Tuning an antibody against bacteriohemerythrin

The target is bacteriohemerythrin from Dechloromonas, a member of a family of oxygen-binding iron proteins. The site is a mostly helical surface mixing aromatic, polar and charged side chains.

Target sequence: MTEQVVVPLTGIEEIDQQHTQLVKCLDDLQDYIGSSYGFAAGFTALNTLMDYTRFHFAFEEQLLGQWNYPHLDNHIAEHKAIADDVAALWDGIEAGQEIDEKMVQTIRGWILDHIKAEDLQYANFLADSALP

Starting antibody Fv: VH: DVQLQESGPSLVKPSQTLSLTCSVTGDSIDDKFWSWIRKFPGNRLEYMGYVFNARYAYYNPSLKSRISITRDTSKNQYYLDLNSVTTEDTATYYCANFNFDYWGQGTLVTVSA VL: DIVLTQSPATLSVTPGNSVSLSCRASQSVRIHLHWYQQKSHESPRLLIKAASTRLSGIPSRFSGSGSGTDFTLSINSVETEDFGMYFCQQVVSTPYTFGGGTKLEIK

Modelled complex:
């Protein structure tokens, strides 16, 4: 069992499982970058990460709507900002930029910072037993 | 406004595959989650699963080896396939969105020899 | 799987009176519980999401309360159109399980 990167738990089981899978996708991408085997595997790992991120963001947005989260619009805006930033990096890759460790750490930072700041915000709000 | 409509056979023989279609109008199915639910005789409801895209779907473990949920965005439809049916699969089948605020009218499927 | 137990199984009421329907979860679902009405030959209709949030177009005589494991759907001054089945559903963890239902019928 790989020792897990510290990602704050929301206490929402499916979200926590998806966050774990996101970190695994990021770890897989990092493992393939810079290796002599890595070019096609690196592209596959990045595509897997991007597709999983799109799935995860859509899942969160619909779940928070189902739960009537009052700050949903702000949360969607943060997801869009990350998606736009990733799209800009992907455009650079299509223009010939390599997928390197700096790029992976940038993407990792965006996703982990989002989890720490915004995803915990909704989890803490929904955990309040004073809510009706 | 969003509308969902189930279609498919009303009678299926044991051991065959039950195949249903949900047609969605008023919204695109792309980048959203879409569910199947069934209601057995006796008013027991069962959540069967959802589809997001070709890569990501959820299937209730009680059905995992028999169920597949897929989609076709060009037709704005999603599908249920339930393999190896028995008479215990007789139920009314519903499609619904992930938030459960839109449901199809339901289609009764009877599994009988 | 999270088990939802609804009680009573059948509730007979004279129109104009008020009723409460119970849903109890086998483990905490926090506030992530929905209530549905299903009339004969119709699909389920979502009444209340997230324990207490009434959907647009649902009459104000319907209200939901509770958190954790114990939830209540209240119908103040029941009308003849309210008779039918009522279901709860947890939406915290897949599979998103349903309760066994309460039948609301005319006394």
């Amino acid at each position: 069992m790989t020792e897990q990167v510290v990602v704050p738990l929301t206490g929402i089981e499916e979200i926590d499982q998806q966050h774990t899978q996101l970190v695994k996708c990021l770890d897989d991408l990092q493992d393939y970058i810079g290796s002599s085997y890595g070019f096609a595997a690196g592209f596959t790992a990045l595509n897997t990460l991007m597709d999983y991120t799109r799935f995860h963001f859509a899942f969160e947005e619909q779940l928070l709507g189902q739960w009537n989260y009052p700050h949903l619009d702000n949360h969607i805006a943060e997801h869009k900002a990350i998606a736009d930033d990733v799209a800009a990096l992907w455009d650079g890759i299509e223009a010939g930029q390599e997928i390197d460790e700096k790029m992976v750490q940038t993407i990792r930072g965006w996703i982990l910072d989002h989890i720490k700041a915004e995803d915990l915000q909704y989890a803490n709000f929904l955990a309040d037993s004073a809510l009706p | 406004d969003v509308q969902l409509q189930e279609s498919g056979p009303s009678l299926v023989k044991p051991s065959q595959t039950l195949s249903l279609t949900c047609s969605v109008t008023g919204d695109s199915i792309d980048d959203k989650f879409w569910s199947w639910i069934r209601k057995f005789p006796g008013n027991r409801l069962e959540y069967m699963g959802y589809v997001f895209n070709a890569r990501y779907a959820y299937y209730n473990p009680s059905l995992k080896s028999r169920i597949s949920i897929t989609r076709d965005t060009s037709k704005n439809q999603y599908y249920l396939d339930l393999n190896s049916v028995t008479t215990e699969d007789t139920a009314t089948y519903y499609c619904a969105n992930f938030n459960f605020d839109y449901w199809g009218q339901g289609t009764l499927v009877t599994v009988s020899a | 799987d999270i088990v939802l137990t609804q009680s009573p199984a059948t509730l007979s009421v004279t129109p104009g009176n008020s009723v409460s329907l119970s849903c109890r979860a086998s483990q905490s679902v926090r506030i992530h519980l929905h209530w549905y009405q299903q009339k004969s030959h119709e699909s389920p209709r979502l009444l209340i999401k997230a324990a207490s949030t009434r959907l647009s177009g649902i009459p104000s005589r319907f209200s939901g309360s509770g958190s954790g494991t114990d939830f209540t759907l209240s119908i103040n001054s029941v009308e003849t159109e309210d008779f039918g089945m009522y279901f709860c559903q947890q939406v915290v963890s897949t599979p998103y399980t349903f309760g066994g239902g309460t039948k609301l019928e005319i006394k």

The structures and outcomes described here are all computed predictions, unverified by experiment. Residues marked HC (heavy chain) or LC (light chain) belong to the binder, numbered sequentially along each chain; all others belong to the target. Each candidate is compared with the baseline, the best design so far.

1. Is the HC Y56N plus LC H32I candidate worth pursuing? Result: Yes, it is predicted to bind better and becomes the baseline. HC Tyr56 lay against Asp51, Tyr52 and Phe55; asparagine keeps Phe55 and hydrogen-bonds to Asp51, although HC Arg55 loses its salt bridge there. LC Ile32 gives up histidine's hydrogen bond to Trp67 but nestles against both Trp67 and Leu126, a plausible fit for a greasy side chain. Either swap could be responsible.

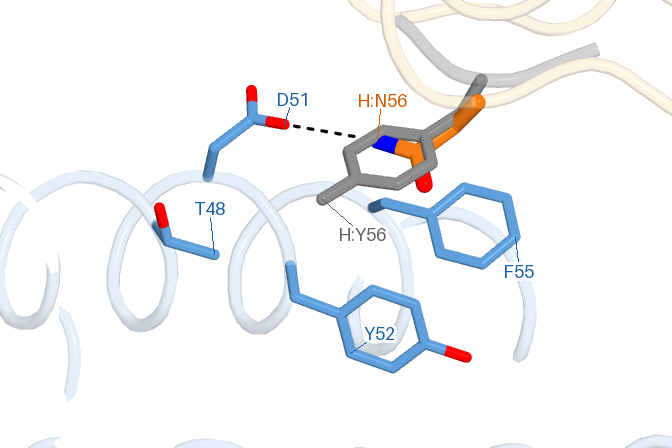
HC Y56N beside Asp51, Tyr52 and Phe55, with the old side chain gray, the new one orange and target residues blue. These views use one predicted model apiece and draw its polar contacts as dashes; the description keeps to bonds found in a majority of the models.

2. Does HC F52A/N56S plus LC I31L affect binding? Result: It seems to: predicted binding weakens sharply. The candidate has no reliable docked position, so its contacts are unknown. HC Phe52 covered Arg54, Phe55 and Ala58, probably too much surface for alanine to replace. The swaps also disturb HC Asn56 at Asp51 and LC Ile31 at Ser129.

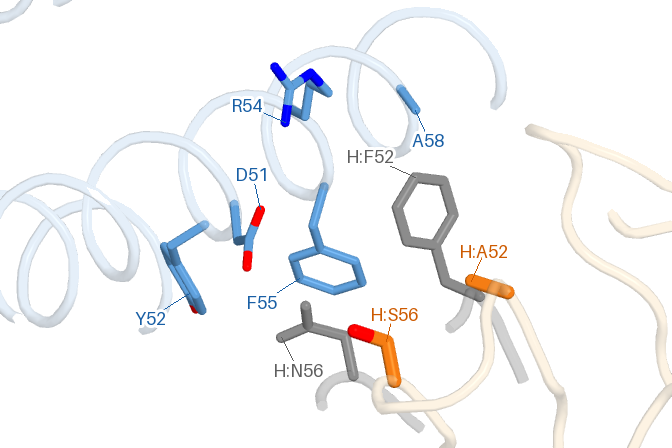
HC F52A/N56S near Asp51, Arg54, Phe55 and Ala58.

3. Does HC N53Y/N56I bring a gain in affinity? Result: No, predicted affinity falls steeply. Both asparagines hydrogen-bonded to Asp51. HC Tyr53 bonds to Arg54 instead, while HC Ile56 retains only Phe55. Leaving the carboxylate without these two donors is a likely cost.

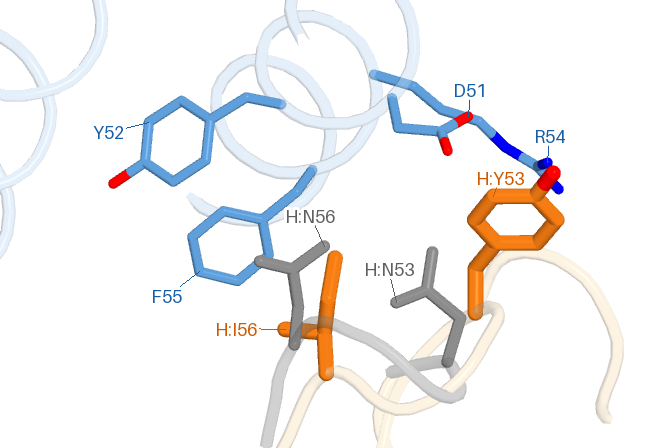
HC N53Y/N56I with Asp51, Arg54 and Phe55.

4. Is HC K32E/F33L/N99A worth pursuing? Result: Yes, modelled binding improves, and all three swaps enter the baseline. HC Leu33 keeps phenylalanine's contacts with Ala58, Phe59 and Gln62 and adds a backbone hydrogen bond to Gln62. It lets go of Phe55, which HC Tyr50 picks up. HC positions 32 and 99 only graze the target before and after, so leucine's fit is an appealing but unisolated explanation.

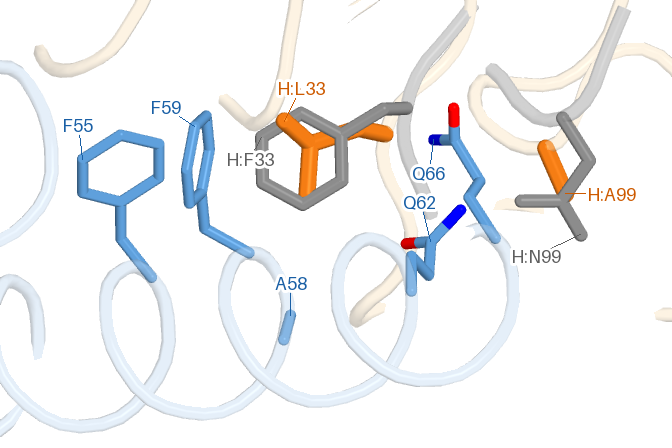
HC F33L/N99A facing Phe55, Ala58, Phe59, Gln62 and Gln66.

5. Does LC V29K/R30G change binding? Result: It seems to: predicted binding improves, making this the new baseline. LC Arg30 rested on Leu126 and Ala130, whereas glycine merely brushes them. LC Lys29 skims Ala130, where valine had no lasting contact. The loop may settle differently: HC Phe98 gains Leu63, LC Ala50 gains Asn68 and LC Val91 gains Gln66, though other contacts disappear, including LC Tyr96's bond to Glu14.

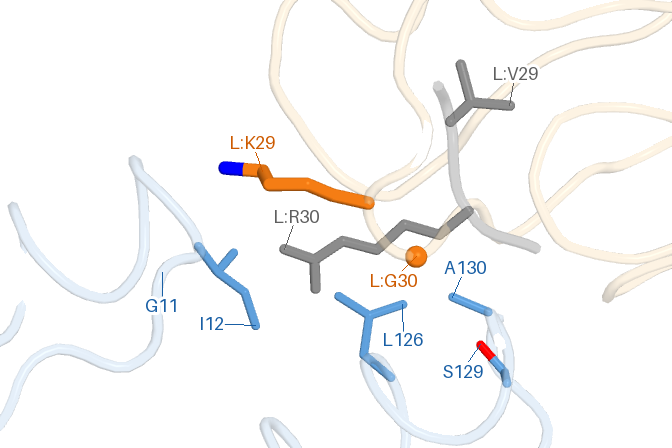
LC V29K/R30G near Leu126, Ser129 and Ala130.

6. Does HC E32A plus LC T53S raise affinity? Result: No, computed affinity is about the same, so the baseline stays. LC Ser53 preserves threonine's hydrogen bond to Asn68 but not its packing, suggesting that the methyl group is dispensable. HC position 32 remains on the fringe of Gln62.

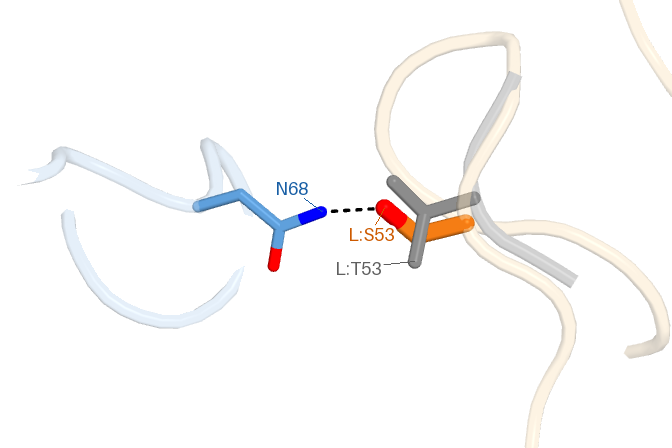
LC T53S next to Asn68.

7. Is HC Y50F/F52L/A99D worth pursuing? Result: No, it is predicted to bind far worse, and no dependable pose emerges. The swaps remove a hydroxyl from the ring lying on Phe55 and Phe59, take away the ring over Arg54, Phe55 and Ala58, and introduce a charge near Gln66. Any of these could hurt.

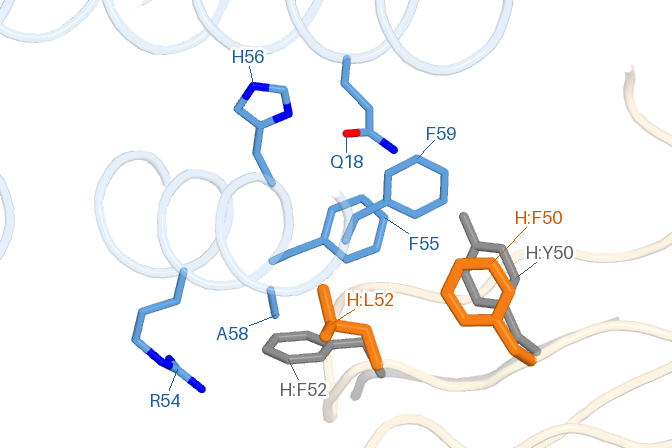
HC Y50F/F52L laid onto the earlier design's pose, with Arg54, Phe55, Ala58 and Phe59.

8. Does HC R55N/F98H affect binding? Result: It seems to: modelled binding is much weaker. HC His98 keeps Gln62 and the backbone bond to Gln66 but loses phenylalanine's contacts with Phe59 and Leu63. A smaller, polar ring probably suits that hydrophobic patch poorly. HC position 55 is peripheral either way, though losing its positive charge near Asp51 may contribute.

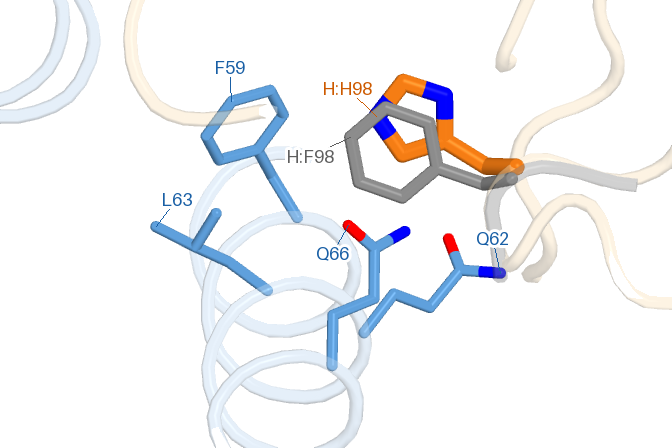
HC F98H among Phe59, Gln62, Leu63 and Gln66.

9. Does HC A99T plus LC I32T gain affinity? Result: No, predicted affinity is essentially unchanged, and neither swap is kept. LC Thr32 reaches Trp67 and Leu126 as isoleucine did, perhaps because both are beta-branched. HC Thr99 sits against Gln62 and Gln66, which alanine hardly reached, without a net benefit.

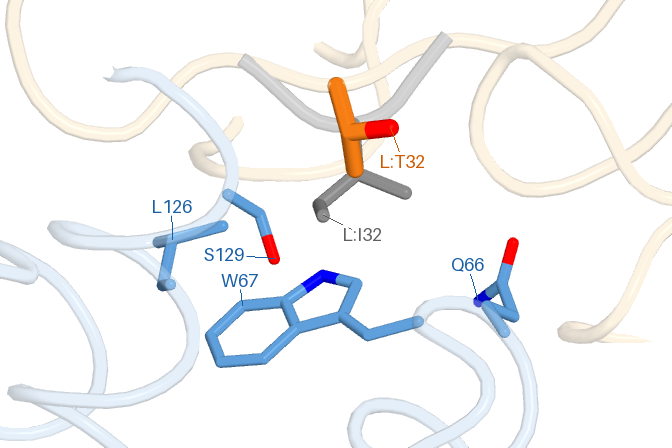
LC I32T beside Trp67 and Leu126.

10. Is LC H34N/K49Q/T94K worth pursuing? Result: No, it is expected to bind much worse. LC Asn34 loses histidine's hydrogen bond to Gln66. LC Gln49 touches Gln66 but drops lysine's bonds to Asn68 and the Gly65 backbone. LC Lys94 trades threonine's hydrogen bonds to Glu14 for a salt bridge, apparently too little compensation.

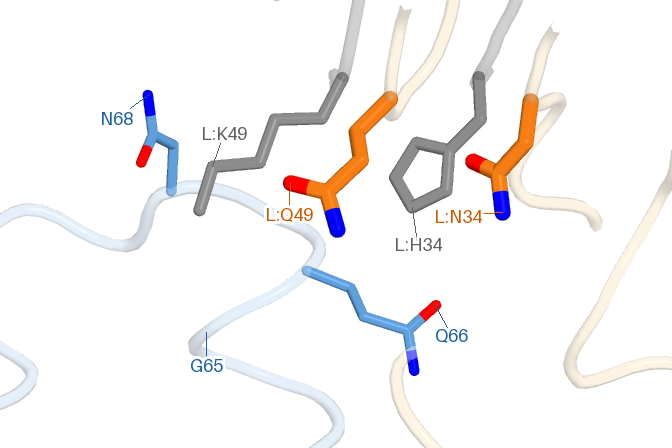
LC H34N/K49Q with Gly65, Gln66 and Asn68.

11. Does HC Y50E/F52G alter binding? Result: It seems to: predicted binding drops heavily. HC Glu50 abandons Phe55 and Phe59 and puts a negative charge near Glu14, where repulsion is likely. HC Gly52 retains almost none of phenylalanine's coverage, and both asparagine bonds to Asp51 vanish.

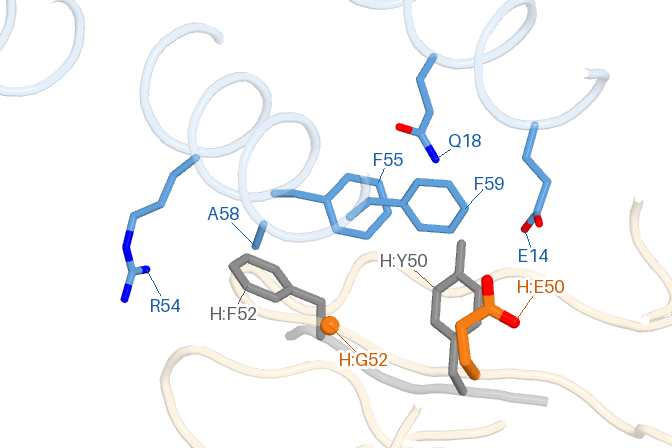
HC Y50E/F52G near Glu14, Arg54, Phe55, Ala58 and Phe59.

12. Does LC H34Q/T94H increase affinity? Result: No, it reduces predicted affinity. LC Gln34, like asparagine before it, fails to reproduce histidine's hold on Gln66. LC His94 still bonds to Glu14 and adds Phe59, but lacks threonine's backbone bond. Both positions change together again, so their effects remain entangled.

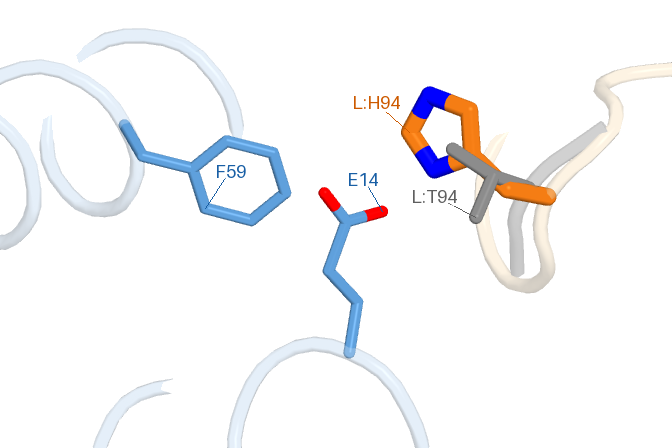
LC T94H with Glu14 and Phe59.

13. Is HC E32A/A99N worth pursuing? Result: Not for binding, which is predicted to stay about level, so the baseline stands. HC Asn99 adds hydrogen bonds to Gln62 and leans on Gln66, while HC position 32 stays marginal. The new bonds may simply replace ones made with water.

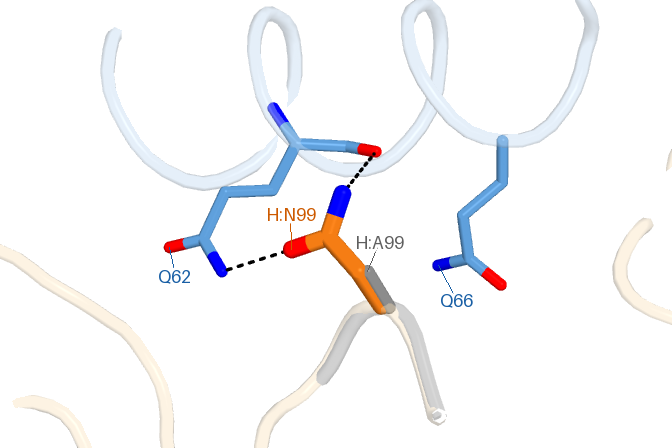
HC A99N beside Gln62 and Gln66.

14. Does HC N53A plus LC V92F affect binding? Result: It seems to: computed binding weakens. HC Ala53 cannot hydrogen-bond to Asp51, and neighboring HC Asn56 loses its bond too, hinting that the asparagines support each other. LC Phe92 meets Leu126 as valine did, finding no new partner for its bulk.

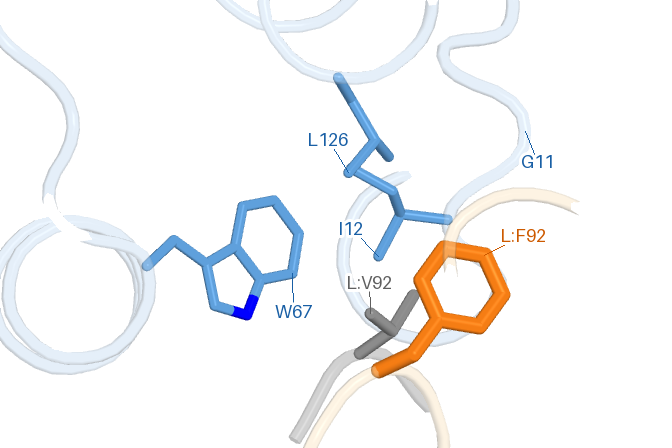
LC V92F near Trp67 and Leu126.

15. Does HC N56L plus LC K29L improve affinity? Result: No, modelled affinity is far lower. HC Leu56 touches the same three residues as asparagine, Asp51, Tyr52 and Phe55, but offers Asp51 no hydrogen bond. That seems the likelier cause, since LC position 29 only shifts from grazing Ala130 to grazing Leu126.

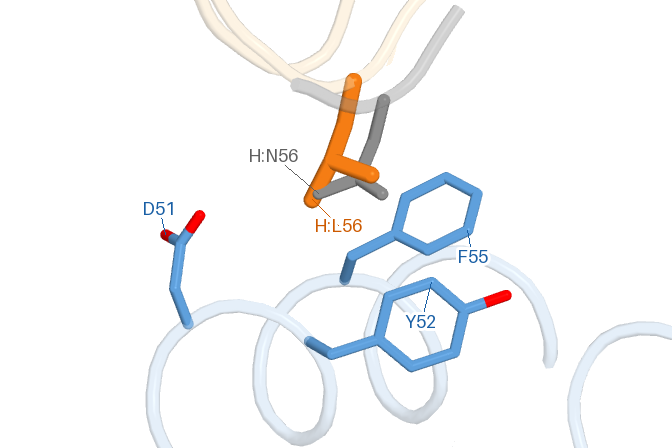
HC N56L against Asp51, Tyr52 and Phe55.

16. Is HC Y50I plus LC G30Y worth pursuing? Result: No, it is predicted to bind far worse. HC Ile50 keeps Phe59 but loses tyrosine's reach to Phe55. LC Tyr30 presses on Leu126 and Ala127, where glycine made little contact. LC Ala50 and LC Val91 lose the contacts that arrived with glycine, so a bulky residue may unsettle the light chain's fit.

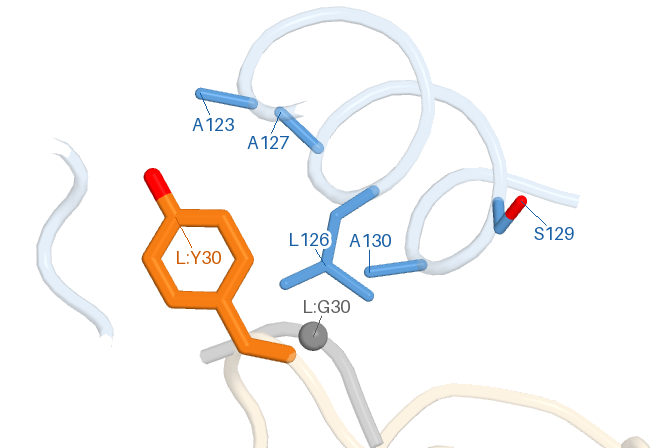
LC G30Y near Leu126, Ala127 and Ala130.

The best design is candidate 5, carrying HC K32E/F33L/Y56N/N99A and LC V29K/R30G/H32I. It is predicted to bind far better than the start, with a confidently modelled interface.

Final sequence: VH: DVQLQESGPSLVKPSQTLSLTCSVTGDSIDDELWSWIRKFPGNRLEYMGYVFNARNAYYNPSLKSRISITRDTSKNQYYLDLNSVTTEDTATYYCANFAFDYWGQGTLVTVSA VL: DIVLTQSPATLSVTPGNSVSLSCRASQSKGIILHWYQQKSHESPRLLIKAASTRLSGIPSRFSGSGSGTDFTLSINSVETEDFGMYFCQQVVSTPYTFGGGTKLEIK

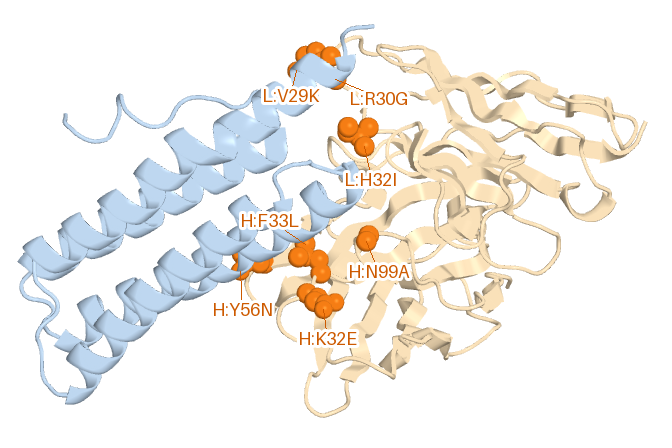
The final complex, with the target pale blue, the binder pale orange and side chains that differ from the start as orange spheres.

What does this target want? Every candidate combines swaps, so these preferences are inferences. The predictions favor hydrophobic cover over Phe55, Ala58, Phe59 and Leu63, supplied by HC Tyr50, HC Phe52 and HC Phe98, with leucine at HC 33. At the edge, they favor asparagines at HC 53 and 56 bonding to Asp51, and HC Asp31 keeps its salt bridge with Arg54.

For the light chain, they favor LC His34 at Gln66, LC Lys49 at Gly65 and Asn68, LC Thr94 at Glu14, a branched residue at LC 32 against Trp67 and Leu126, and glycine at LC 30. HC 32 and LC 53 tolerate the swaps tried, and HC 99 accepts alanine, threonine or asparagine.

The predictions argue against shrinking the rings at HC 50, 52 and 98, replacing Asp51's partners with hydrophobic residues, placing an acid near Glu14, or adding bulk at LC 30.